The surface this binder covers is a patchwork of helix, strand and loop, where methionines and aromatic rings lie among serines, glutamines and charged side chains. It belongs to immunity protein 10 of a Pseudomonas polymorphic toxin system, and the sequence used here may be just one domain of that protein.

Target sequence: MDSVKILIIKNGKRQSAELLCDSENLSITFVMADGYRNSYFGDDFYKCLGHVREDHRDVTFLCKGAKINVHPSTMSSQMSLGVKAYELTLGKQAFRSDLVSIFDYEENNLTNEPEVQEEFFMRWVESDISDE

The starting design, a helical minibinder of 94 residues: RRREFDEPEIDPDASLEDNLIALPGYELSEEQIEALREVFSPEEIAEVLEEAIGKQRRLIEGPKNPQDPEHRRRIRRRARENIAALEAELARFQ

Predicted starting complex, target first:
Amino acid sequence: MDSVKILIIKNGKRQSAELLCDSENLSITFVMADGYRNSYFGDDFYKCLGHVREDHRDVTFLCKGAKINVHPSTMSSQMSLGVKAYELTLGKQAFRSDLVSIFDYEENNLTNEPEVQEEFFMRWVESDISDE
Amino acid sequence: RRREFDEPEIDPDASLEDNLIALPGYELSEEQIEALREVFSPEEIAEVLEEAIGKQRRLIEGPKNPQDPEHRRRIRRRARENIAALEAELARFQ
């Protein structure tokens, strides 16, 4: 069980929240300072964080895992249980330098809709890669 | 349809695990295998792949009193599939 701290915005207030990551059960327990606590299960931690965000649409999650263009590869899901993921650009291949932790701070291009992230990923997969 | 991910250059200053995470997926091309062998020994590669297999086996074993049996079945199924794929890749470094 690993504890990770992230920043969120709730009711216009920036605050710290805790994510308790259970690698044996593939779950994240989302904990807020007011005592809120709930567990979310998924196929990897990226998916778990997606379920947290779906259940808390009124919260802004200030992390890379909430970015529209961030998605793990199959290998990163297997090896890191989805903690490492790629920041993707349409029309460009993904490189090692695009690999980030889903818990890294981010404040731009966020969504609480995992479906939007999957739709972007599918668009990225289907895009032709420019040689120029 | 083009491949989703480019094969990154192997970074000798990064761990083998970090280099493997940067690769796109299970079905490594012969070119990708040769690139890994140029930097890491077969024993090093096998050890990391066996560690990844071990993580998947722990998911199959899981908690003794699961909260959600349907989730446990899904995780076990995926873990078995992942192990089969990782074992196929491991065999290519024998």
């Amino acid at each position: 069980m690993d504890s990770v701290k992230i920043l969120i915005i709730k009711n216009g207030k920036r605050q710290s929240a805790e994510l308790l990551c259970d690698s044996e059960n593939l779950s994240i327990t989302f904990v807020m300072a007011d005592g809120y606590r709930n567990s979310y299960f998924g196929d990897d931690f990226y998916k778990c964080l997606g379920h947290v965000r779906e259940d808390h649409r009124d919260v802004t999650f200030l992390c890379k895992g909430a970015k529209i263009n961030v998605h793990p590869s199959t290998m990163s899901s297997q090896m890191s249980l989805g903690v490492k993921a790629y920041e993707l650009t349409l029309g460009k291949q993904a490189f090692r330098s695009d690999l980030v932790s889903i818990f890294d701070y981010e404040e731009n291009n966020l969504t609480n809709e995992p479906e939007v992230q999957e739709e972007f990923f599918m668009r990225w997969v289907e895009s032709d890669i420019s040689d120029e | 349809r083009r491949r989703e991910f480019d094969e990154p250059e192997i970074d000798p200053d990064a761990s083998l695990e970090d280099n493997l995470i940067a690769l796109p997926g299970y079905e490594l091309s012969e070119e990708q295998i040769e690139a890994l062998r140029e930097v890491f020994s077969p024993e090093e590669i096998a050890e990391v792949l066996e560690e990844a297999i071990g993580k998947q086996r722990r998911l199959i074993e899981g908690p003794k009193n699961p909260q959600d049996p349907e989730h446990r079945r899904r995780i076990r199924r995926r873990a078995r599939e992942n192990i089969a794929a990782l074992e196929a890749e491991l065999a290519r470094f024998q």

All structures here are computed, and every verdict on binding is a prediction from a modelled interface rather than a measurement. Each trial mutates the parent sequence, meaning the best design so far, and is judged against it.

Trial 1 makes D18E/Y26E/R74L, in the binder's first helix, a loop and the fourth helix. The starting design has no reliable placement on the target, so the old residues have no assignable partners. The combination is predicted to be harmless. The binder remains unplaced, leaving no contacts to interpret, and the mutations are not kept.

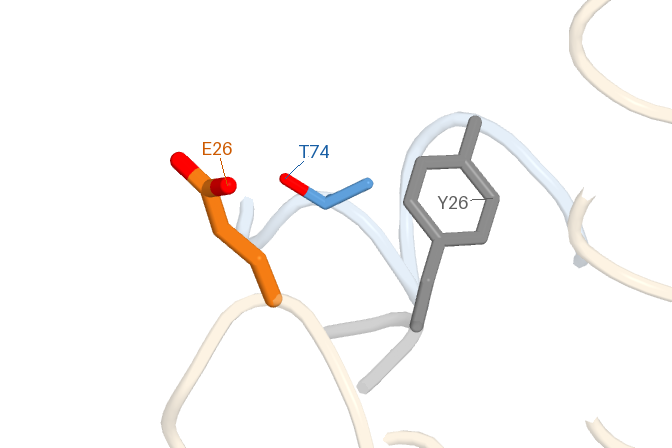
Y26E near target T74, with the old binder laid onto the new pose; in all close-ups the old side chain is gray, the new one orange and target residues blue. Throughout, dashed lines are the polar contacts of just the one model drawn; some don't hold up in repeat predictions, and the text doesn't count them.

Trial 2, K64Q, removes the charge from a loop lysine with no defined partner. This too is predicted to be harmless. The glutamine has no dependable position against the target either, and the starting design stays as the parent sequence.

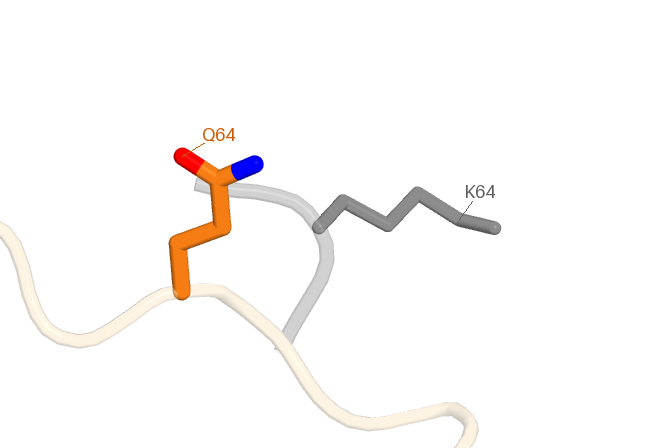
K64Q, with the old binder laid onto the new pose and no target residue near enough to draw.

Trial 3 puts an aromatic ring at the binder's N-terminus with R1Y, where the arginine has no established contact. The prediction is a harmless change. The tyrosine finds no definite site and is set aside.

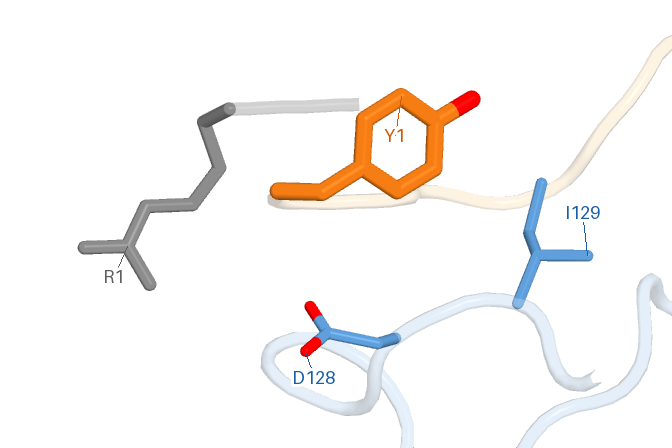
R1Y near target D128 and I129, with the old binder overlaid on the new pose.

Trial 4 takes D18E alone, lengthening an unplaced acid in the first helix by one carbon. It is predicted to be harmless. The model now shows a backbone hydrogen bond from binder E18 to target R96, but this brings no clear advantage, and the parent sequence keeps its aspartate.

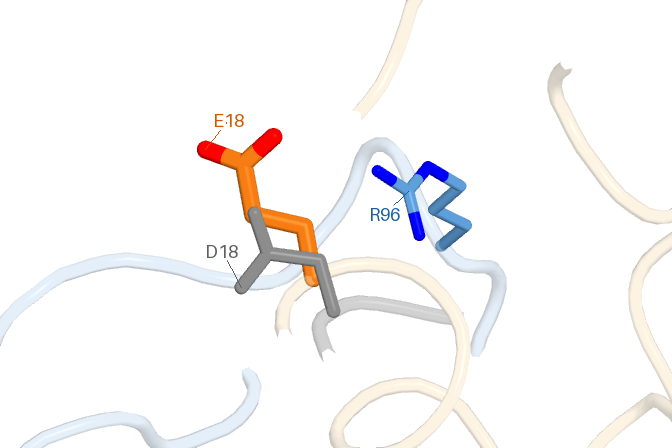
D18E beside target R96.

In trial 5, E4W replaces a glutamate of the N-terminal loop that has no settled partner. The mutation is predicted to be harmless. Binder W4 lies against target W124, V125 and I129, and its main chain hydrogen bonds to that of target A94. Although a large ring is a plausible match for this nonpolar patch, the contacts yield no overall gain, and it is not retained.

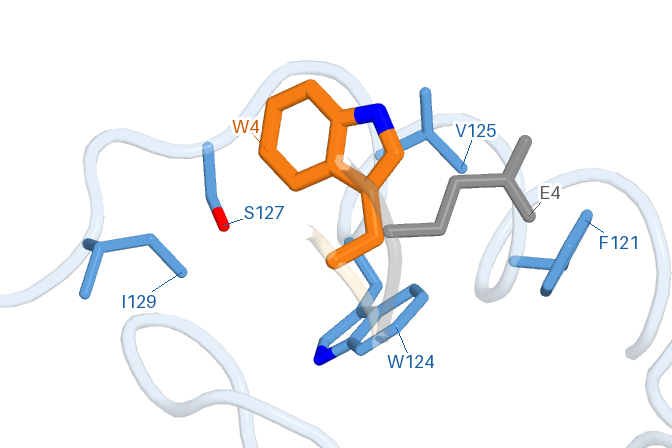
E4W among target F121, W124, V125, S127 and I129.

Trial 6, Q32L, makes a second-helix position nonpolar; the glutamine has no identifiable contact. The swap is predicted to be harmless. The leucine cannot be reliably located on the target, and the parent sequence is unchanged.

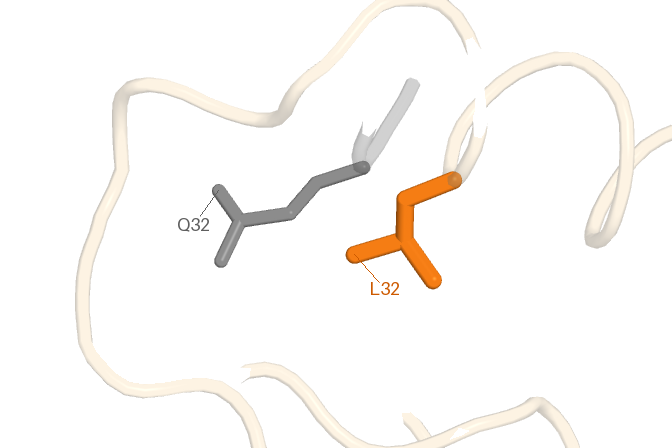
Q32L, with no target residue close enough to show.

Trial 7 introduces D6P in the N-terminal loop, where the aspartate likewise has no defined partner. It is predicted to be helpful. Binder P6 rests against target Q93, and the design now has a credible placement. Proline restricts the backbone and removes a charge from a very acidic stretch, either of which may help the loop settle. D6P enters the parent sequence.

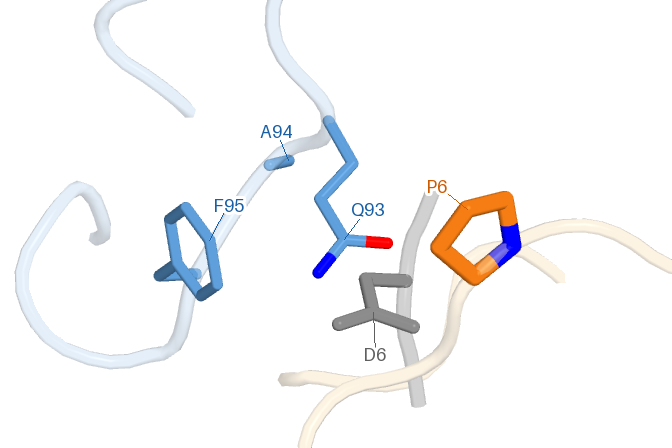
D6P beside target Q93, A94 and F95.

Trial 8 repeats K64Q in this new background, where the lysine makes no lasting contact. Again it is predicted to be harmless. The glutamine is equally unengaged. Elsewhere, binder I21 trades target L99 for S80, while binder A22 and H71 lose their links to target R96 and N25, respectively. These shifts have little net effect, and the mutation is left out.

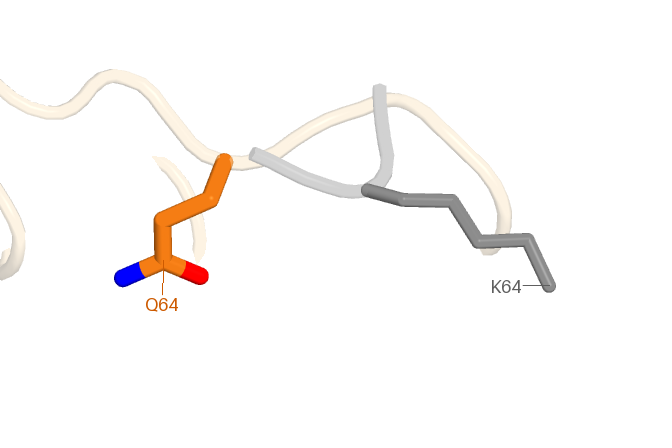
K64Q, shown with the old binder overlaid on the new pose and no target residue within drawing range.

Trial 9 combines E7R/L59D/R72M. Binder E7, in the loop, has no steady partner; L59, in the third helix, leans on target E24 and L26; and R72, in the fourth, grazes target E24 and N25. Together the mutations are predicted to be harmless. The new R7 brushes target Q93 and M72 meets target N25, while D59 loses the leucine's contacts. Binder I21 gains contacts with target S73 and M79, but the salt bridge from binder R74 to target D43 is among the losses. Gains and losses may cancel, and the set is not carried forward.

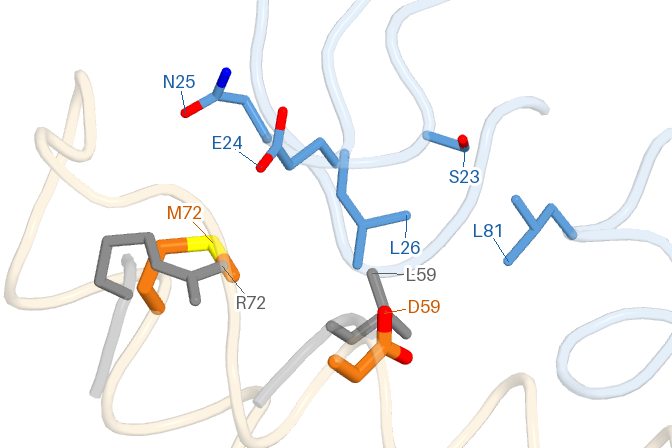
L59D and R72M near target S23, E24, N25, L26 and L81.

Trial 10 makes A22L/H71N/N82S. Binder A22, in the loop after the first helix, has a backbone hydrogen bond to target Y86 and touches target R96. In the fourth helix, H71 lies on target F41 and G42 and hydrogen bonds to the target's N25 backbone, while N82 both touches and hydrogen bonds to target Q78. The set is predicted to be harmful and is discarded. The binder no longer has a reliable placement. Leucine may crowd a site that suits alanine, or the smaller polar residues may fall short of their partners, but the three effects cannot be separated.

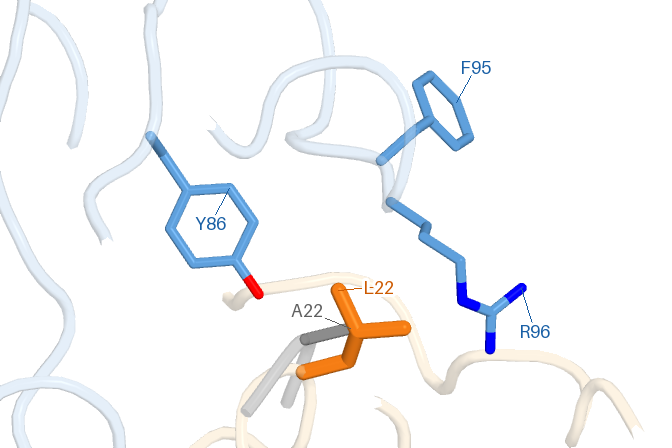
A22L near target Y86, F95 and R96.

Trial 11, F5R, exchanges an N-terminal loop phenylalanine with no persistent target contact for a positive charge. The prediction is that this is harmful. With arginine the binder's placement becomes uncertain, so F5 stays. The parent's contacts do not explain the result, though adding charge beside three arginines might unsettle the loop.

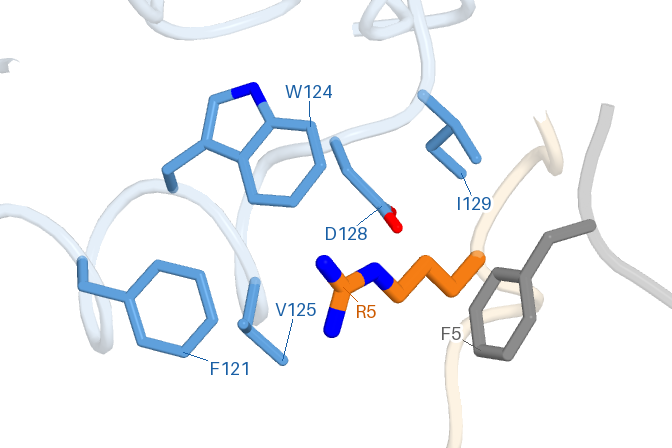
F5R near target F121, W124, V125, D128 and I129.

Trial 12 makes E4R/K64Q/E89L, at two loop positions and one in the fourth helix, none of which steadily touches the target. This combination is predicted to be helpful. Binder R4 lies along target W124, V125 and I129, hydrogen bonds to the target backbone at V125 and S127, and pairs main chain to main chain with target A94. Its neighbours R3, F5 and P6 gain contacts with target Q93, A94 and F95, although a few contacts elsewhere lapse. Binder Q64 and L89 remain unengaged. Arginine's long stem and hydrogen-bonding tip could suit this patch, but E4R is not tested alone, so the credit belongs to the set. All three join the parent sequence.

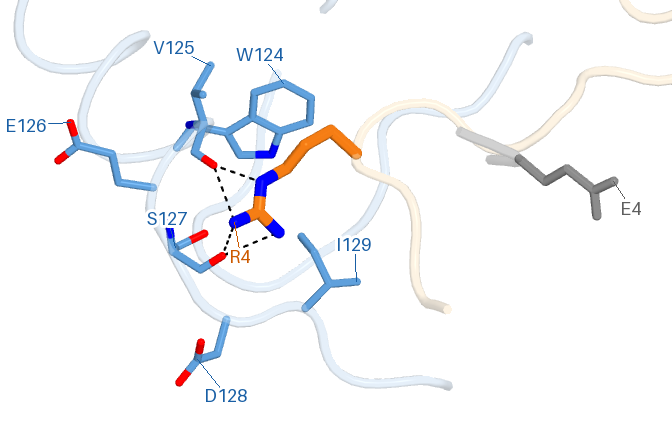
E4R beside target W124 through I129, with the old binder laid onto the new pose.

Trial 13 returns to the first helix with D18W, where the aspartate only skims target R96. It is predicted to be harmful, and is dropped. The tryptophan does reach target K84 and L99, so new contact is no guarantee of improvement. An acid may be the better neighbour for the target's basic K84 and R96, or the ring may be too bulky. Both readings fit the earlier tolerance of glutamate.

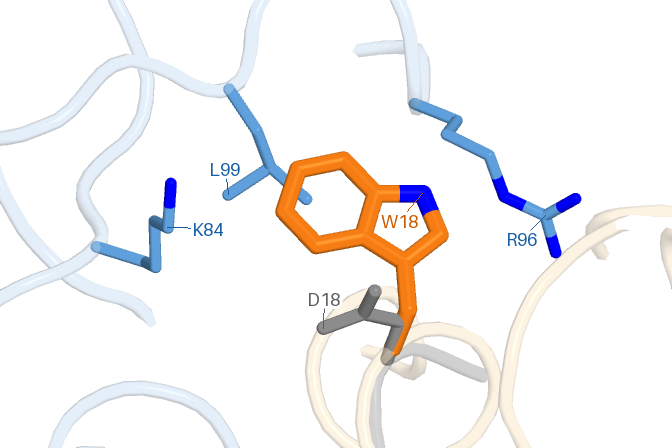
D18W among target K84, R96 and L99.

Trial 14 makes L23P in the loop after the first helix. The leucine touches target M75 and has a backbone hydrogen bond to target S73. The mutation is predicted to be helpful by a large margin. The binder shifts, and P23 sits against target Y86 and A94. Binder F5 gains target G91, K92 and Q93, while binder R3 loses its bond to target Q93 and binder R4 lets go of target A94 and W124. Next to the existing P24, a second proline probably stiffens the loop in a shape that fits the tyrosine ring, though the wider rearrangement may also contribute. L23P is carried forward.

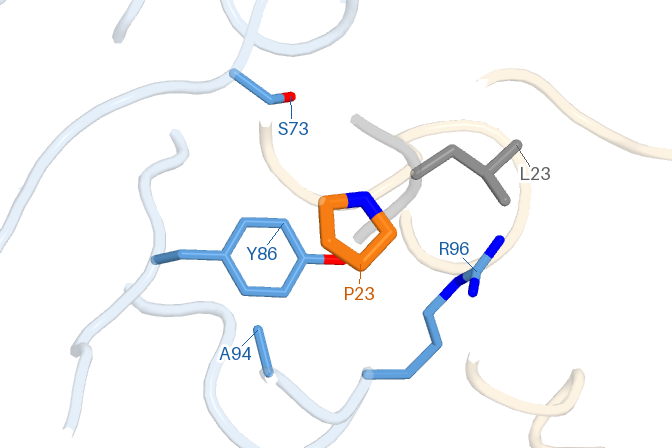
L23P with target S73, Y86, A94 and R96, the old binder overlaid on the new pose.

Trial 15, E7M, replaces a loop glutamate in glancing contact with target Q93. It is predicted to be harmless. The methionine merely brushes target R96, which suggests a peripheral side chain. Nearby, binder P8 and E9 pick up contacts with target F95 and R96, while binder D11 loses its contact with that arginine. The parent sequence stands.

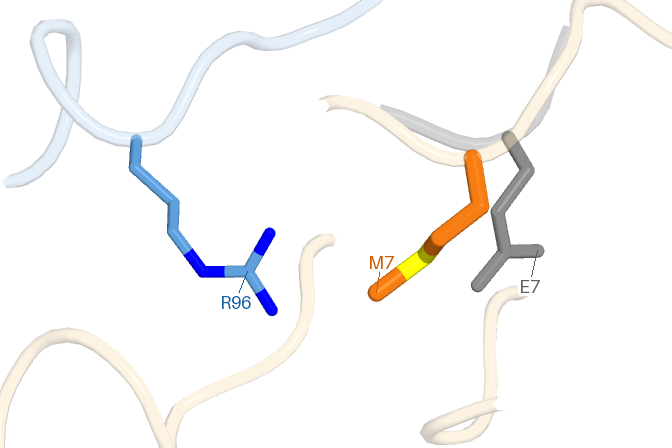
E7M near target R96.

Trial 16 makes R74N in the fourth helix, where the arginine lies against target D43 and forms a salt bridge with it. The change is predicted to be harmless. Asparagine holds no steady contact, so the bridge appears dispensable, perhaps because ion pairs near solvent often contribute little. A new contact between binder F5 and target S130 might also compensate. The mutation is not adopted.

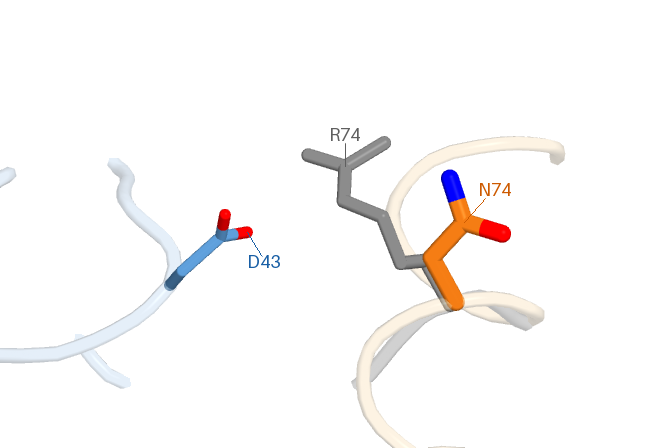
R74N beside target D43.

In trial 17, P6I replaces the loop proline, which now has a backbone hydrogen bond to target Q93. Isoleucine is predicted to be harmless here. It preserves that bond, although binder F5 slips from target G91 and K92. The proline ring therefore seems unnecessary in this background, and the earlier benefit of D6P may owe something to removing the aspartate. The parent sequence keeps P6.

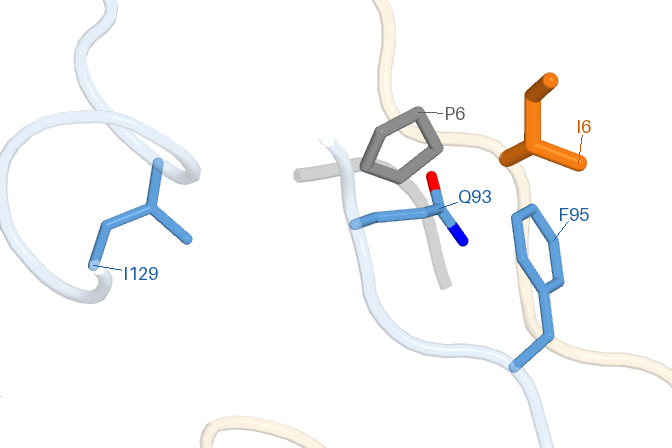
P6I near target Q93, F95 and I129.

Trial 18 alters the fourth helix with H71V/I75A/L86F. Binder H71 covers target F41 and G42, I75 rests on target L26 and D43, and L86 meets target Q78. The trio is predicted to be severely harmful and is rejected. Neither V71 nor A75 keeps a steady contact. F86 spreads over target M75, Q78 and M79, while binder L49 loses its contact with target M79. The likeliest reading is that the smaller side chains leave one edge of the interface unsupported, but disruption by the phenylalanine cannot be excluded.

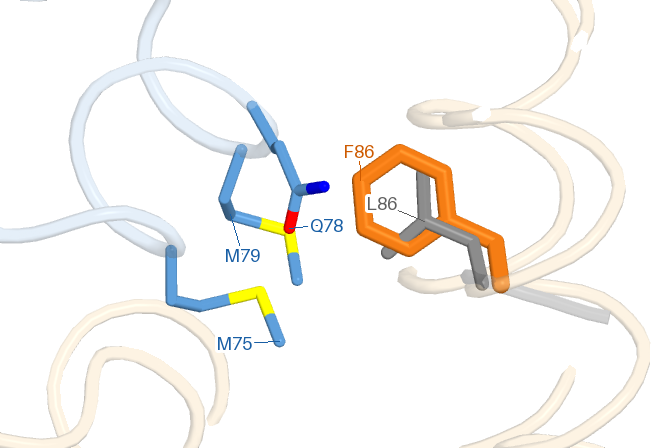
L86F with target M75, Q78 and M79.

Trial 19 makes P24L, at a loop proline that nestles among target S73, Y86, F121 and W124. The predicted effect is strongly harmful. Of those partners, leucine retains only W124. Hydrogen bonds also rearrange, with binder P6 and P8 losing theirs to target Q93 and R96 as others form. Proline's compact ring probably fits this aromatic hollow and holds the loop in a way that a longer, more flexible side chain cannot. P24 stays.

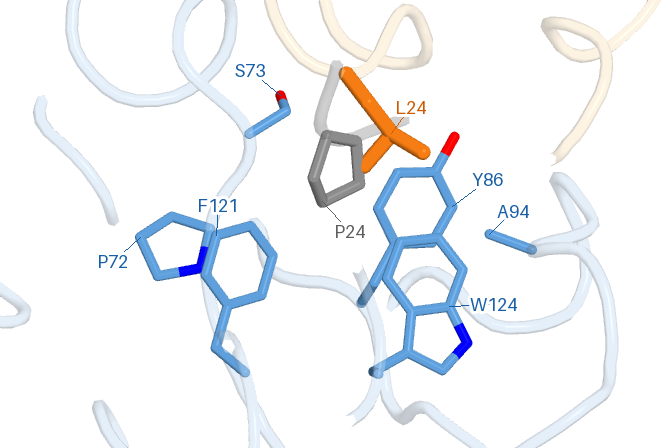
P24L among target P72, S73, Y86, A94, F121 and W124.

The best design overall is the one from trial 14, carrying E4R/D6P/L23P/K64Q/E89L. It is predicted to bind far better than the starting design, and its interface is modelled with confidence.

Final sequence: RRRRFPEPEIDPDASLEDNLIAPPGYELSEEQIEALREVFSPEEIAEVLEEAIGKQRRLIEGPQNPQDPEHRRRIRRRARENIAALEALLARFQ

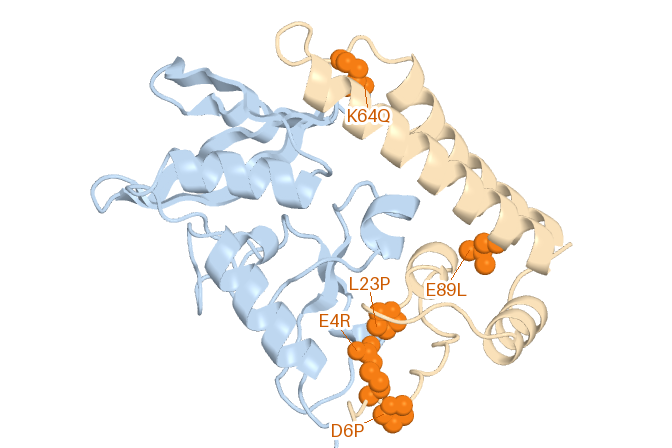
The whole final complex, with the target pale blue, the binder pale orange and side chains that differ from the start as orange spheres.

Above all, the predictions favor a compact, rigid loop against the target's aromatic patch: prolines at binder positions 23 and 24, contacting target Y86, A94, F121 and W124. Leucine fares far worse at either position. Nonpolar binder residues L20, I21, L49 and A52 gather around target M79 in the model, though none is tested by mutation.

Along target G91 to R96, the predictions favor an N-terminal loop that makes backbone hydrogen bonds, with phenylalanine rather than arginine at binder position 5 and proline or isoleucine at 6. Binder position 18 does better as an acid than as tryptophan, and in the final model D18 forms a salt bridge with target K84. Binder R4, Q64 and L89 are supported only as a group, and of these only Q64 has a steady final contact, a hydrogen bond to the target's E24 backbone.

On the binder's fourth helix, the predictions favor keeping H71 and I75 large enough to reach target F41, G42, L26 and D43, and N82 able to hydrogen bond to target Q78. That evidence comes from combined mutations, as does the caution against enlarging binder A22. Binder positions 7 and 74 look more forgiving. The changes to avoid are those that give up close-fitting contacts, even when a bulkier side chain touches more of the target somewhere else.